Designing a nanobody against (R)-2-hydroxyglutarate dehydrogenase

The surface covered by this nanobody consisted mostly of loops, with exposed hydrophobic side chains bordered by charged and polar ones. It belonged to the target, (R)-2-hydroxyglutarate dehydrogenase (hgdH) from Acidaminococcus fermentans. All structures and binding outcomes here were computed, not measured.

Target sequence: MKVLCYGVRDVELPIFEACNKEFGYDIKCVPDYLNTKETAEMAAGFDAVILRGNCFANKQNLDIYKKLGVKYILTRTAGTDHIDKEYAKELGFPMAFVPRYSPNAIAELAVTQAMMLLRHTAYTTSRTAKKNFKVDAFMFSKEVRNCTVGVVGLGRIGRVAAQIFHGMGATVIGEDVFEIKGIEDYCTQVSLDEVLEKSDIITIHAPYIKENGAVVTRDFLKKMKDGAILVNCARGQLVDTEAVIEAVESGKLGGYGCDVLDGEASVFGKDLEGQKLENPLFEKLVDLYPRVLITPHLGSYTDEAVKNMVEVSYQNLKDLAETGDCPNKIK

Starting nanobody: QLQLVESGGGLVQPGGSLRLSCAASGFTFSSYAMAWVRQPHGKGLEYIATISYSGSTTYYSDSVKGRFTISRDNAKNTLYLQMNSLKPEDTAMYYCARVIYVDSGLTYDYKGQGTQVTVSS

Computed backbone of the complex, before any changes:
């Protein structure tokens, strides 16, 4: 079976090859994304494709795939909105996705950003990179074992974040819209108001629910402790960006860390050094460094996350090809 | 058997009030977030409000915020919707729904038979 894999970076190639040893596919990995007629036509002679979130399986590209004889559409992503699912079903494409790949990868990045903000390491290392070794008052820090850490969202990722902070000696409290059982050894489940009132560090791991809107609003921020740290490595839409900027500027937030932005496609993945950003809120966020830390959607860019995405995609293809079904079928 | 049974609907004048109830059985009600949704005649489902498992956190759609109040009594396995300042556009079949996690977020895995609310002069 011939498989075209889009959006593969050089560092990921060994993982694609190693995972394939148990499957024996004829794989071709390309750095290109499915976003034009030309990149869709690259699938000529292939039986299956493995997409990423920047690949667009729209009507035009699905028509090309049908004409070329592509049979299976896999995506190594948890989100599926980049696929026109209804049209793909009309054309008869079986489809599958990767619902879970590494909660640890995301949780670790959130913990890292929180600790960099708590211990002022971005500020300090940026100065030593310029040979300034003076110690100043901005470097003085609270130890995390003297902090209360609030986790908003106690799903798979939030629980891993809670476990890591607990292992570091923090007091960990958390909120979820559901009662979460089996967490008592590392986290006390409390109300959102209690998380806001008590936490020195808050990390967001809630899903985005369009009907509910943003979770981090001006009211949310007002209820937080003065000088607290906020981290969002979940979804950009969970946070009112303007409200967060105001809170950092006023000192209400001691720091803000994120791996996601609402509207991030305009900047993430691009080299914009020396240029003014079109979105003025993003320009302000960048200007607030090192009180604001931005990573460009790196949460799943790890060895274990890529391995799991690839293995599950290969298994999904095997299941679809052998039985016409799989546990991760897009319905 | 999981059941959600809505009641308390009826005919009311604009500006009036109604209180809807939803009796839940067949699952651990106190462990689940719950929601109210509505379906105006000939239209799709519209989100109204969500309440966390304990009742401590609530969310409302913009169309009802300030007028409707979601609440729950976990001892009675009952969900409530207090509707005040009712308008003709609130006319719909109202459903209570159980919220669950899915891999891509939250969804409603079960809704009841509904209770009709009609607001007309």
């Amino acid at each position: 079976m011939k498989v075209l894999c889009y959006g593969v970076r050089d560092v990921e190639l060994p993982i694609f090859e190693a995972c394939n040893k148990e499957f024996g596919y004829d794989i071709k990995c390309v750095p290109d994304y499915l976003n034009t007629k030309e990149t869709a036509e690259m699938a000529a002679g292939f039986d299956a494709v493995i997409l990423r979130g920047n690949c667009f399986a729209n009507k035009q590209n699905l028509d090309i795939y049908k004409k070329l004889g592509v049979k299976y559409i896999l995506t190594r992503t948890a989100g599926t909105d980049h696929i026109d699912k209804e049209y793909a079903k009309e054309l008869g494409f079986p489809m599958a996705f990767v619902p879970r790949y590494s909660p640890n990868a995301i949780a670790e990045l959130a913990v890292t950003q929180a600790m960099m903000l708590l211990r002022h390491t971005a500020y300090t290392t940026s100065r030593t990179a310029k040979k300034n070794f003076k110690v100043d008052a901005f470097m003085f820090s609270k130890e995390v074992r003297n902090c209360t850490v609030g986790v908003v969202g106690l799903g798979r990722i939030g629980r891993v974040a809670a476990q890591i902070f607990h292992g570091m000696g923090a007091t960990v409290i958390g909120e979820d819209v559901f009662e979460i059982k089996g967490i008592e050894d590392y986290c006390t489940q409390v109300s959102l108001d209690e998380v806001l009132e008590k936490s020195d560090i808050i990390t967001i791991h809630a899903p985005y629910i369009k009907e509910n809107g943003a979770v981090v609003t001006r009211d949310f921020l007002k209820k937080m402790k003065d000088g607290a740290i906020l981290v969002n490595c979940a979804r950009g839409q969970l946070v009112d960006t303007e409200a967060v900027i105001e809170a950092v500027e006023s000192g209400k937030l001691g720091g803000y860390g994120c791996d996601v932005l609402d509207g991030e496609a305009s900047v993430f993945g691009k080299d914009l050094e020396g240029q003014k950003l079109e979105n003025p809120l993003f320009e302000k966020l960048v200007d607030l460094y090192p009180r604001v830390l931005i990573t460009p959607h790196l949460g799943s860019y790890t060895d274990e996350a890529v391995k799991n995405m690839v293995e599950v995609s290969y298994q999904n293809l095997k299941d679809l090809a052998e039985t016409g079904d799989c546990p991760n079928k897009i319905k | 058997q999981l059941q959600l049974v809505e009641s308390g609907g009826g005919l009311v004048q604009p500006g009036g009030s109604l209180r809807l109830s939803c009796a839940a059985s067949g699952f651990t009600f106190s462990s689940y977030a719950m929601a109210w949704v509505r379906q105006p005649h000939g239209k799709g489902l519209e989100y109204i409000a969500t309440i966390s498992y304990s009742g401590s956190t609530t969310y409302y759609s913009d169309s009802v915020k300030g007028r409707f109040t979601i609440s729950r009594d976990n001892a009675k396995n009952t969900l409530y919707l207090q509707m005040n300042s009712l308008k003709p556009e609130d006319t719909a079949m109202y459903y209570c729904a159980r919220v669950i996690y899915v891999d891509s977020g939250l969804t409603y895995d079960y809704k009841g038979q509904g209770t009709q609310v009609t607001v007309s002069s």

Numbering runs sequentially along each chain, without an antibody scheme, and residues belong to the binder unless marked as the target's.

The starting design gathered its binding loops, CDR1, CDR2 and CDR3, around target V177 and F178. A33, S52, Y53 and Y101 lay against this pair, while S31 and Y53 made backbone-to-backbone hydrogen bonds with target E179 and V177, respectively. Each candidate was made from, and compared with, the best design so far, called the parent.

1. The first candidate combined S31L and A33L in CDR1 with S56H in CDR2, and ranked far worse. In the parent, S31 hydrogen-bonded to target E179, A33 touched target V177 and F178, and S56 met target S191. The candidate could not be placed reliably, so its contacts were unknown. Losing the serine hydroxyl at 31 or crowding the alanine's space may have hurt, but no edit was tested alone.

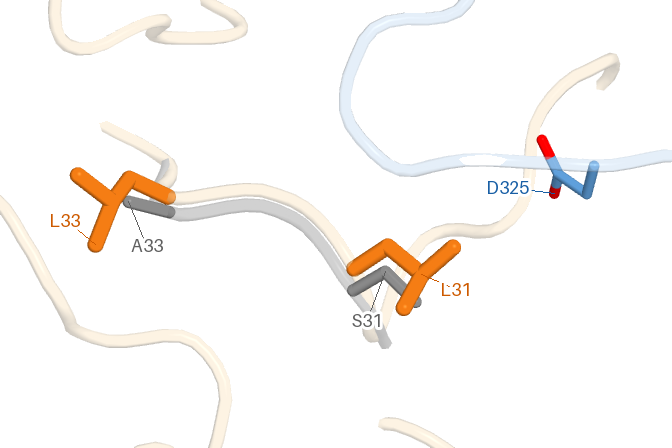
S31L and A33L near target D325, with the old binder laid onto the new pose, old side chains in gray, new ones in orange and target residues in blue. These views use one predicted model apiece and draw its polar contacts as dashes; the discussion ignores those that don't recur across predictions.

2. With V99T, Y101W and L106R in CDR3, the nanobody was predicted to bind much worse. V99 had grazed target F178, Y101 had rested against it, and L106 had met target I209. No dependable binding geometry emerged. Arginine may have been a poor substitute for leucine because it brought a charge to a hydrophobic contact.

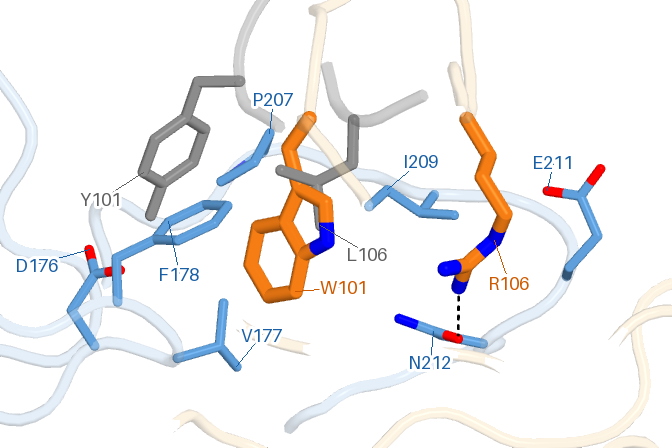
Y101W and L106R, with target D176, V177, F178, P207 and I209.

3. This candidate carried V99T, Y101W and L106K, and the modelled interaction got much weaker. The parent's contacts with target F178 and I209 again gave way to an uncertain placement. Lysine, like arginine, is costly to remove from water, although the shared edits at 99 and 101 remained possible causes.

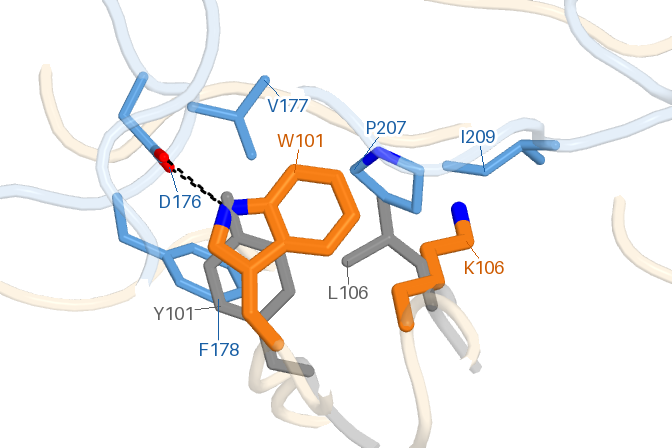
Y101W and L106K, with target D176, V177, F178, P207 and I209.

4. Y53W in CDR2 accompanied V99T and L106K, a combination predicted to be strongly deleterious. Besides its backbone bond, Y53 had lain across target V177, F178, E179 and Q189. Whether tryptophan could fit there was unclear, since the new complex was unreliable. Keeping Y101 had not been enough to preserve the interface.

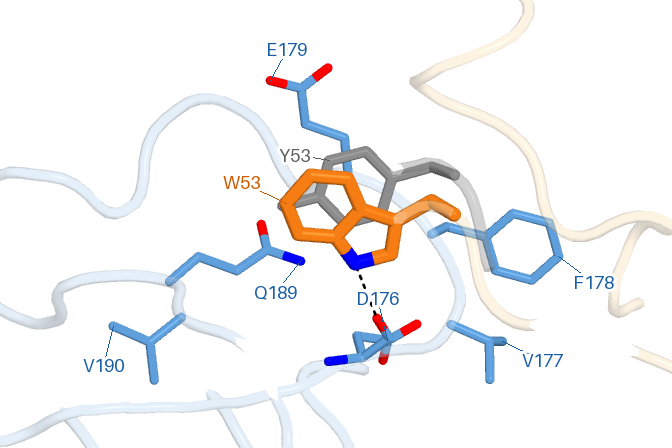
Y53W, with target V177, F178, E179 and Q189.

5. When Y32W in CDR1 joined V99T and L106K, the modelled interface deteriorated sharply. Y32 had only brushed target F178, and the new side chains could not be located with confidence. Candidates 2 to 5 all shared V99T and a positive charge at 106, making either a plausible cause. The starting design remained the parent.

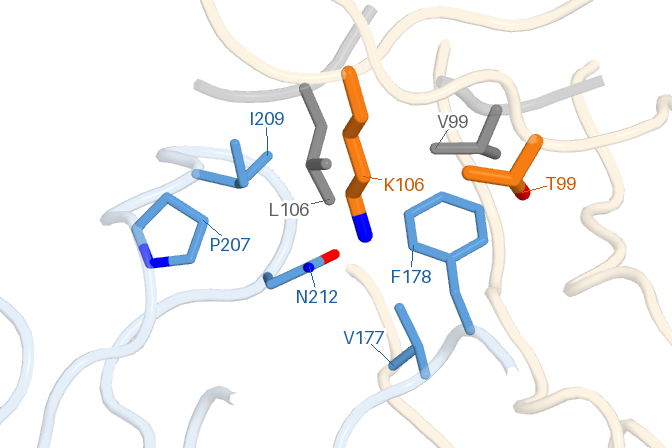
L106K and V99T, with target V177, F178, P207 and I209.

6. The CDR3 edits V99T, Y101R and L106W gave a candidate predicted to bind better. T99 settled against target F178, which valine had scarcely reached. R101 kept contact with that ring and added a salt bridge to target D176. W106 extended leucine's contact with target I209 to target V177 and F178, suggesting that a broad aromatic face suited this hydrophobic patch. D103 also gained contact with target R100. All three edits were carried forward. V99T was evidently tolerable here, which shifted suspicion for the earlier losses toward the charge at 106.

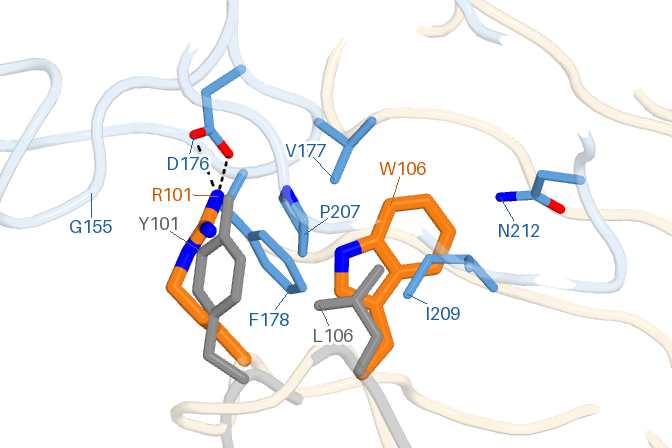
Y101R and L106W, with target D176, V177, F178 and I209.

7. T57R alone, in CDR2, ranked worse. Threonine had lightly touched target E175 and L192, whereas arginine lay against both and formed a salt bridge with the glutamate. Elsewhere, Y53 gained a hydrogen bond to target Q189, and D103 exchanged its contact with target R100 for one with target F97. These contacts did not readily explain the decline, and the edit was not kept.

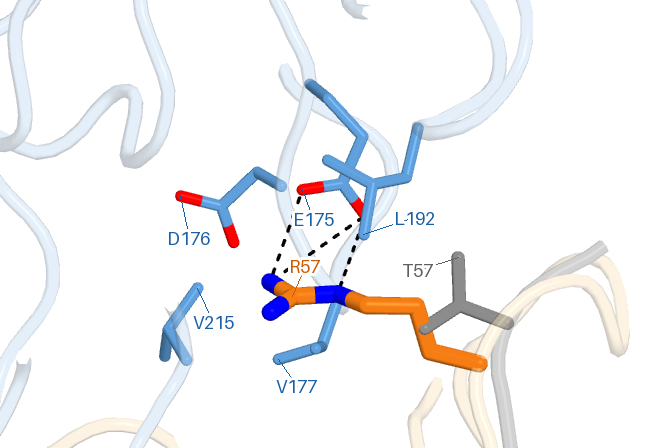
T57R, with target E175, V177 and L192.

8. After T99L, R101Y and W106K, the modelled interaction became far weaker. All three parent residues had touched target F178, and R101 had paired with target D176. The candidate had no trustworthy placement. Its edits removed both the aspartate's charged partner and the large ring at 106, so the loss could have had several causes.

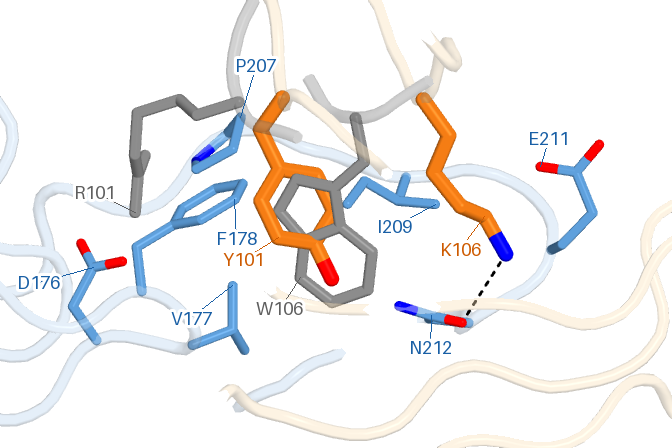
R101Y and W106K, with target D176, V177, F178 and I209.

9. Restoring tyrosine with the single edit R101Y was predicted to be deleterious. Tyrosine still touched target F178, but met target D176 through packing and a hydrogen bond instead of a salt bridge. D103 again shifted from target R100 to target F97. This isolated comparison favored arginine, probably because it could both lie along the ring and complement the negative charge. R101 stayed.

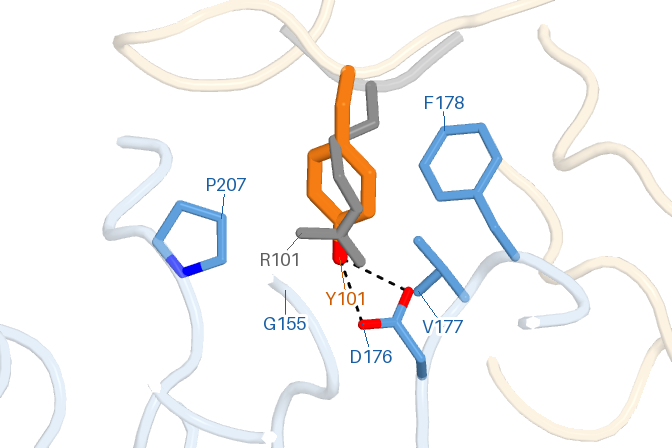
R101Y, with target G155, D176 and F178.

10. With S104E and W106Y in CDR3, the modelled interface improved. Y106 retained tryptophan's contacts with target V177, F178 and I209 and added target P207, perhaps because the smaller ring fitted more neatly. Position 104 went from skimming target P207 and Y208 to skimming target A78, G79, F97 and R235, while D103 lost its packing against target R100. The contributions of the two edits were not separated, and both entered the parent.

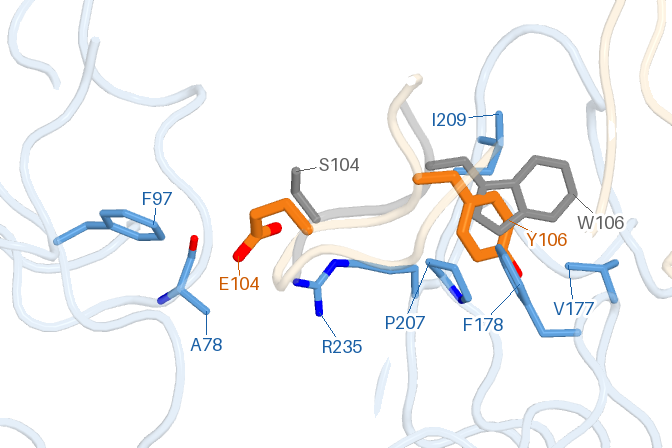
W106Y and S104E, with target F97, V177, F178, P207, I209 and R235.

11. A candidate bearing T50M, T57R and Y59W in and around CDR2, plus V102T in CDR3, ranked better. M50 reached target V177, where threonine had made no lasting contact. W59 kept tyrosine's contact with target N212 and also reached target V177. R57 formed a salt bridge with target E175 and leaned on target L192, while neither residue at 102 engaged the target steadily. Since T57R alone had ranked worse in an earlier parent, fuller burial of target V177 was a plausible source of the gain, though arginine's value may have depended on its neighbors. All four edits were kept.

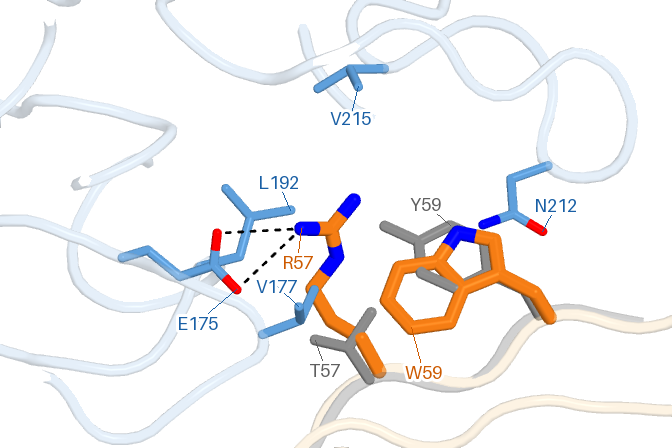
T57R and Y59W, with target E175, V177, L192 and N212.

12. V5Q in the framework and S56T in CDR2 were together predicted to be neutral. Neither position held a persistent target contact in this parent or in the candidate, which was consistent with the lack of effect. The parent was retained.

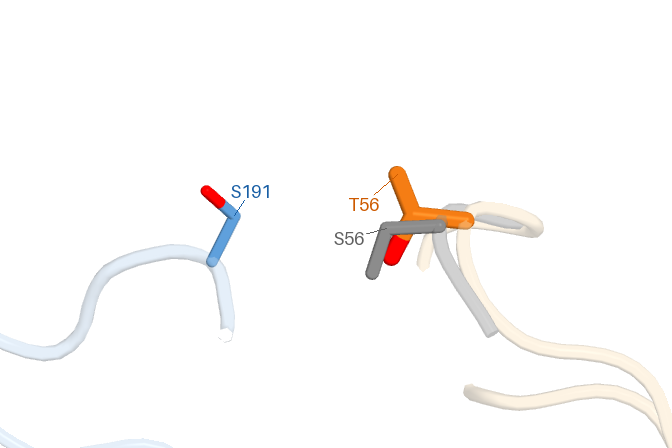
S56T, with target S191.

13. Pairing T28D in CDR1 with framework K87R left the ranking about the same. Unlike threonine, D28 engaged the target, forming a salt bridge with target K181 but also approaching the negative charge of target E179. Attraction and repulsion may have cancelled. Position 87 made no steady contact before or after, and neither edit was adopted.

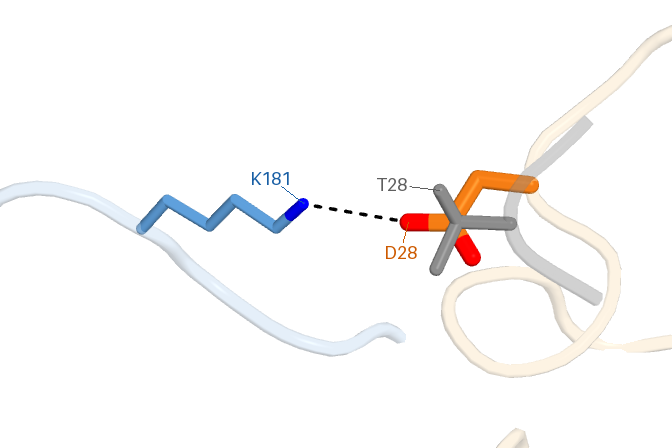
T28D, with target K181.

14. S31Y, R57I and G105M, one in each CDR, produced a candidate predicted to bind far worse. Y31 kept the backbone bond to target E179 and rested against target E179 and K181, but lost serine's additional hydrogen bond. I57 touched target E175 without arginine's salt bridge or its contact with target L192. M105, like glycine, only grazed the target. Y47 gained packing against target I209 and N212, and M50 against target I209, but T99 came away from target F178. Lost polar pairings or a shifted fit may have outweighed the added packing, and the edits were discarded.

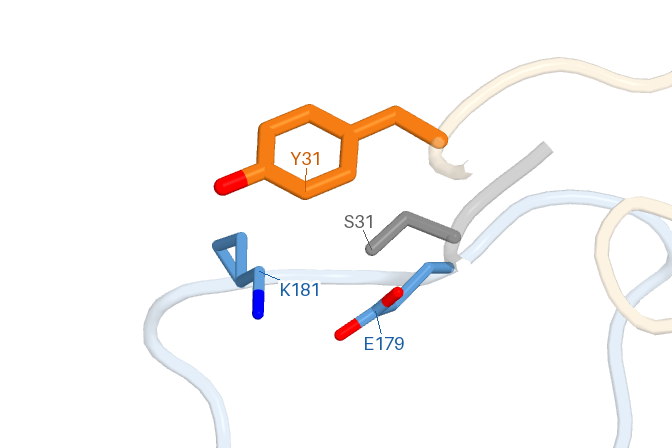
S31Y, with target E179 and K181.

The best design overall was candidate 11, which ranked far better than the start and had a confidently predicted interface. It carried T50M, T57R, Y59W, V99T, Y101R, V102T, S104E and L106Y.

Final sequence: QLQLVESGGGLVQPGGSLRLSCAASGFTFSSYAMAWVRQPHGKGLEYIAMISYSGSRTWYSDSVKGRFTISRDNAKNTLYLQMNSLKPEDTAMYYCARTIRTDEGYTYDYKGQGTQVTVSS

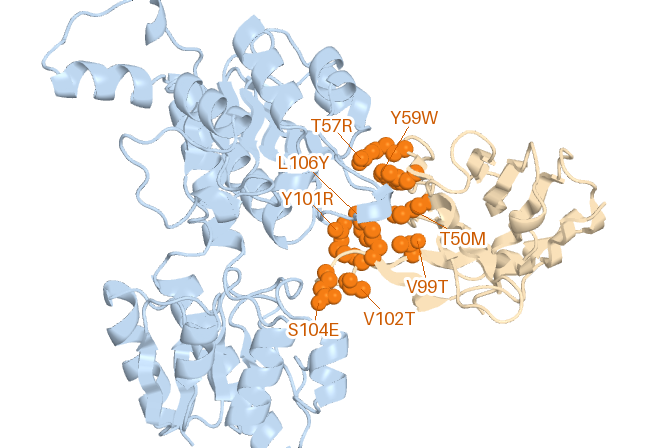
The whole final complex, with the target in pale blue, the binder in pale orange and side chains that differ from the start as orange spheres.

The predictions favored a binder that enclosed target V177 and F178. A33, Y53 and Y106 touched both; M50, S52 and W59 covered the valine; and Y32, T99 and R101 covered the phenylalanine. The clearest single preference was for arginine over tyrosine at 101, opposite target D176. Grouped edits supported an aromatic ring at 106 and larger hydrophobic side chains at 50 and 59.

Around this center, the favored design kept hydrogen bonds from S31, Y53 and Y47 to target E179, V177 and N212, respectively, with salt bridges from R57 to target E175 and from D103 to target R100. The predictions argued against a positive charge at 106 and bulky replacements at 31 or 33, although these were only tried alongside other edits. They also gave little reason to pursue a peripheral salt bridge for its own sake, since adding one at 28 or 57 did not reliably improve the ranking.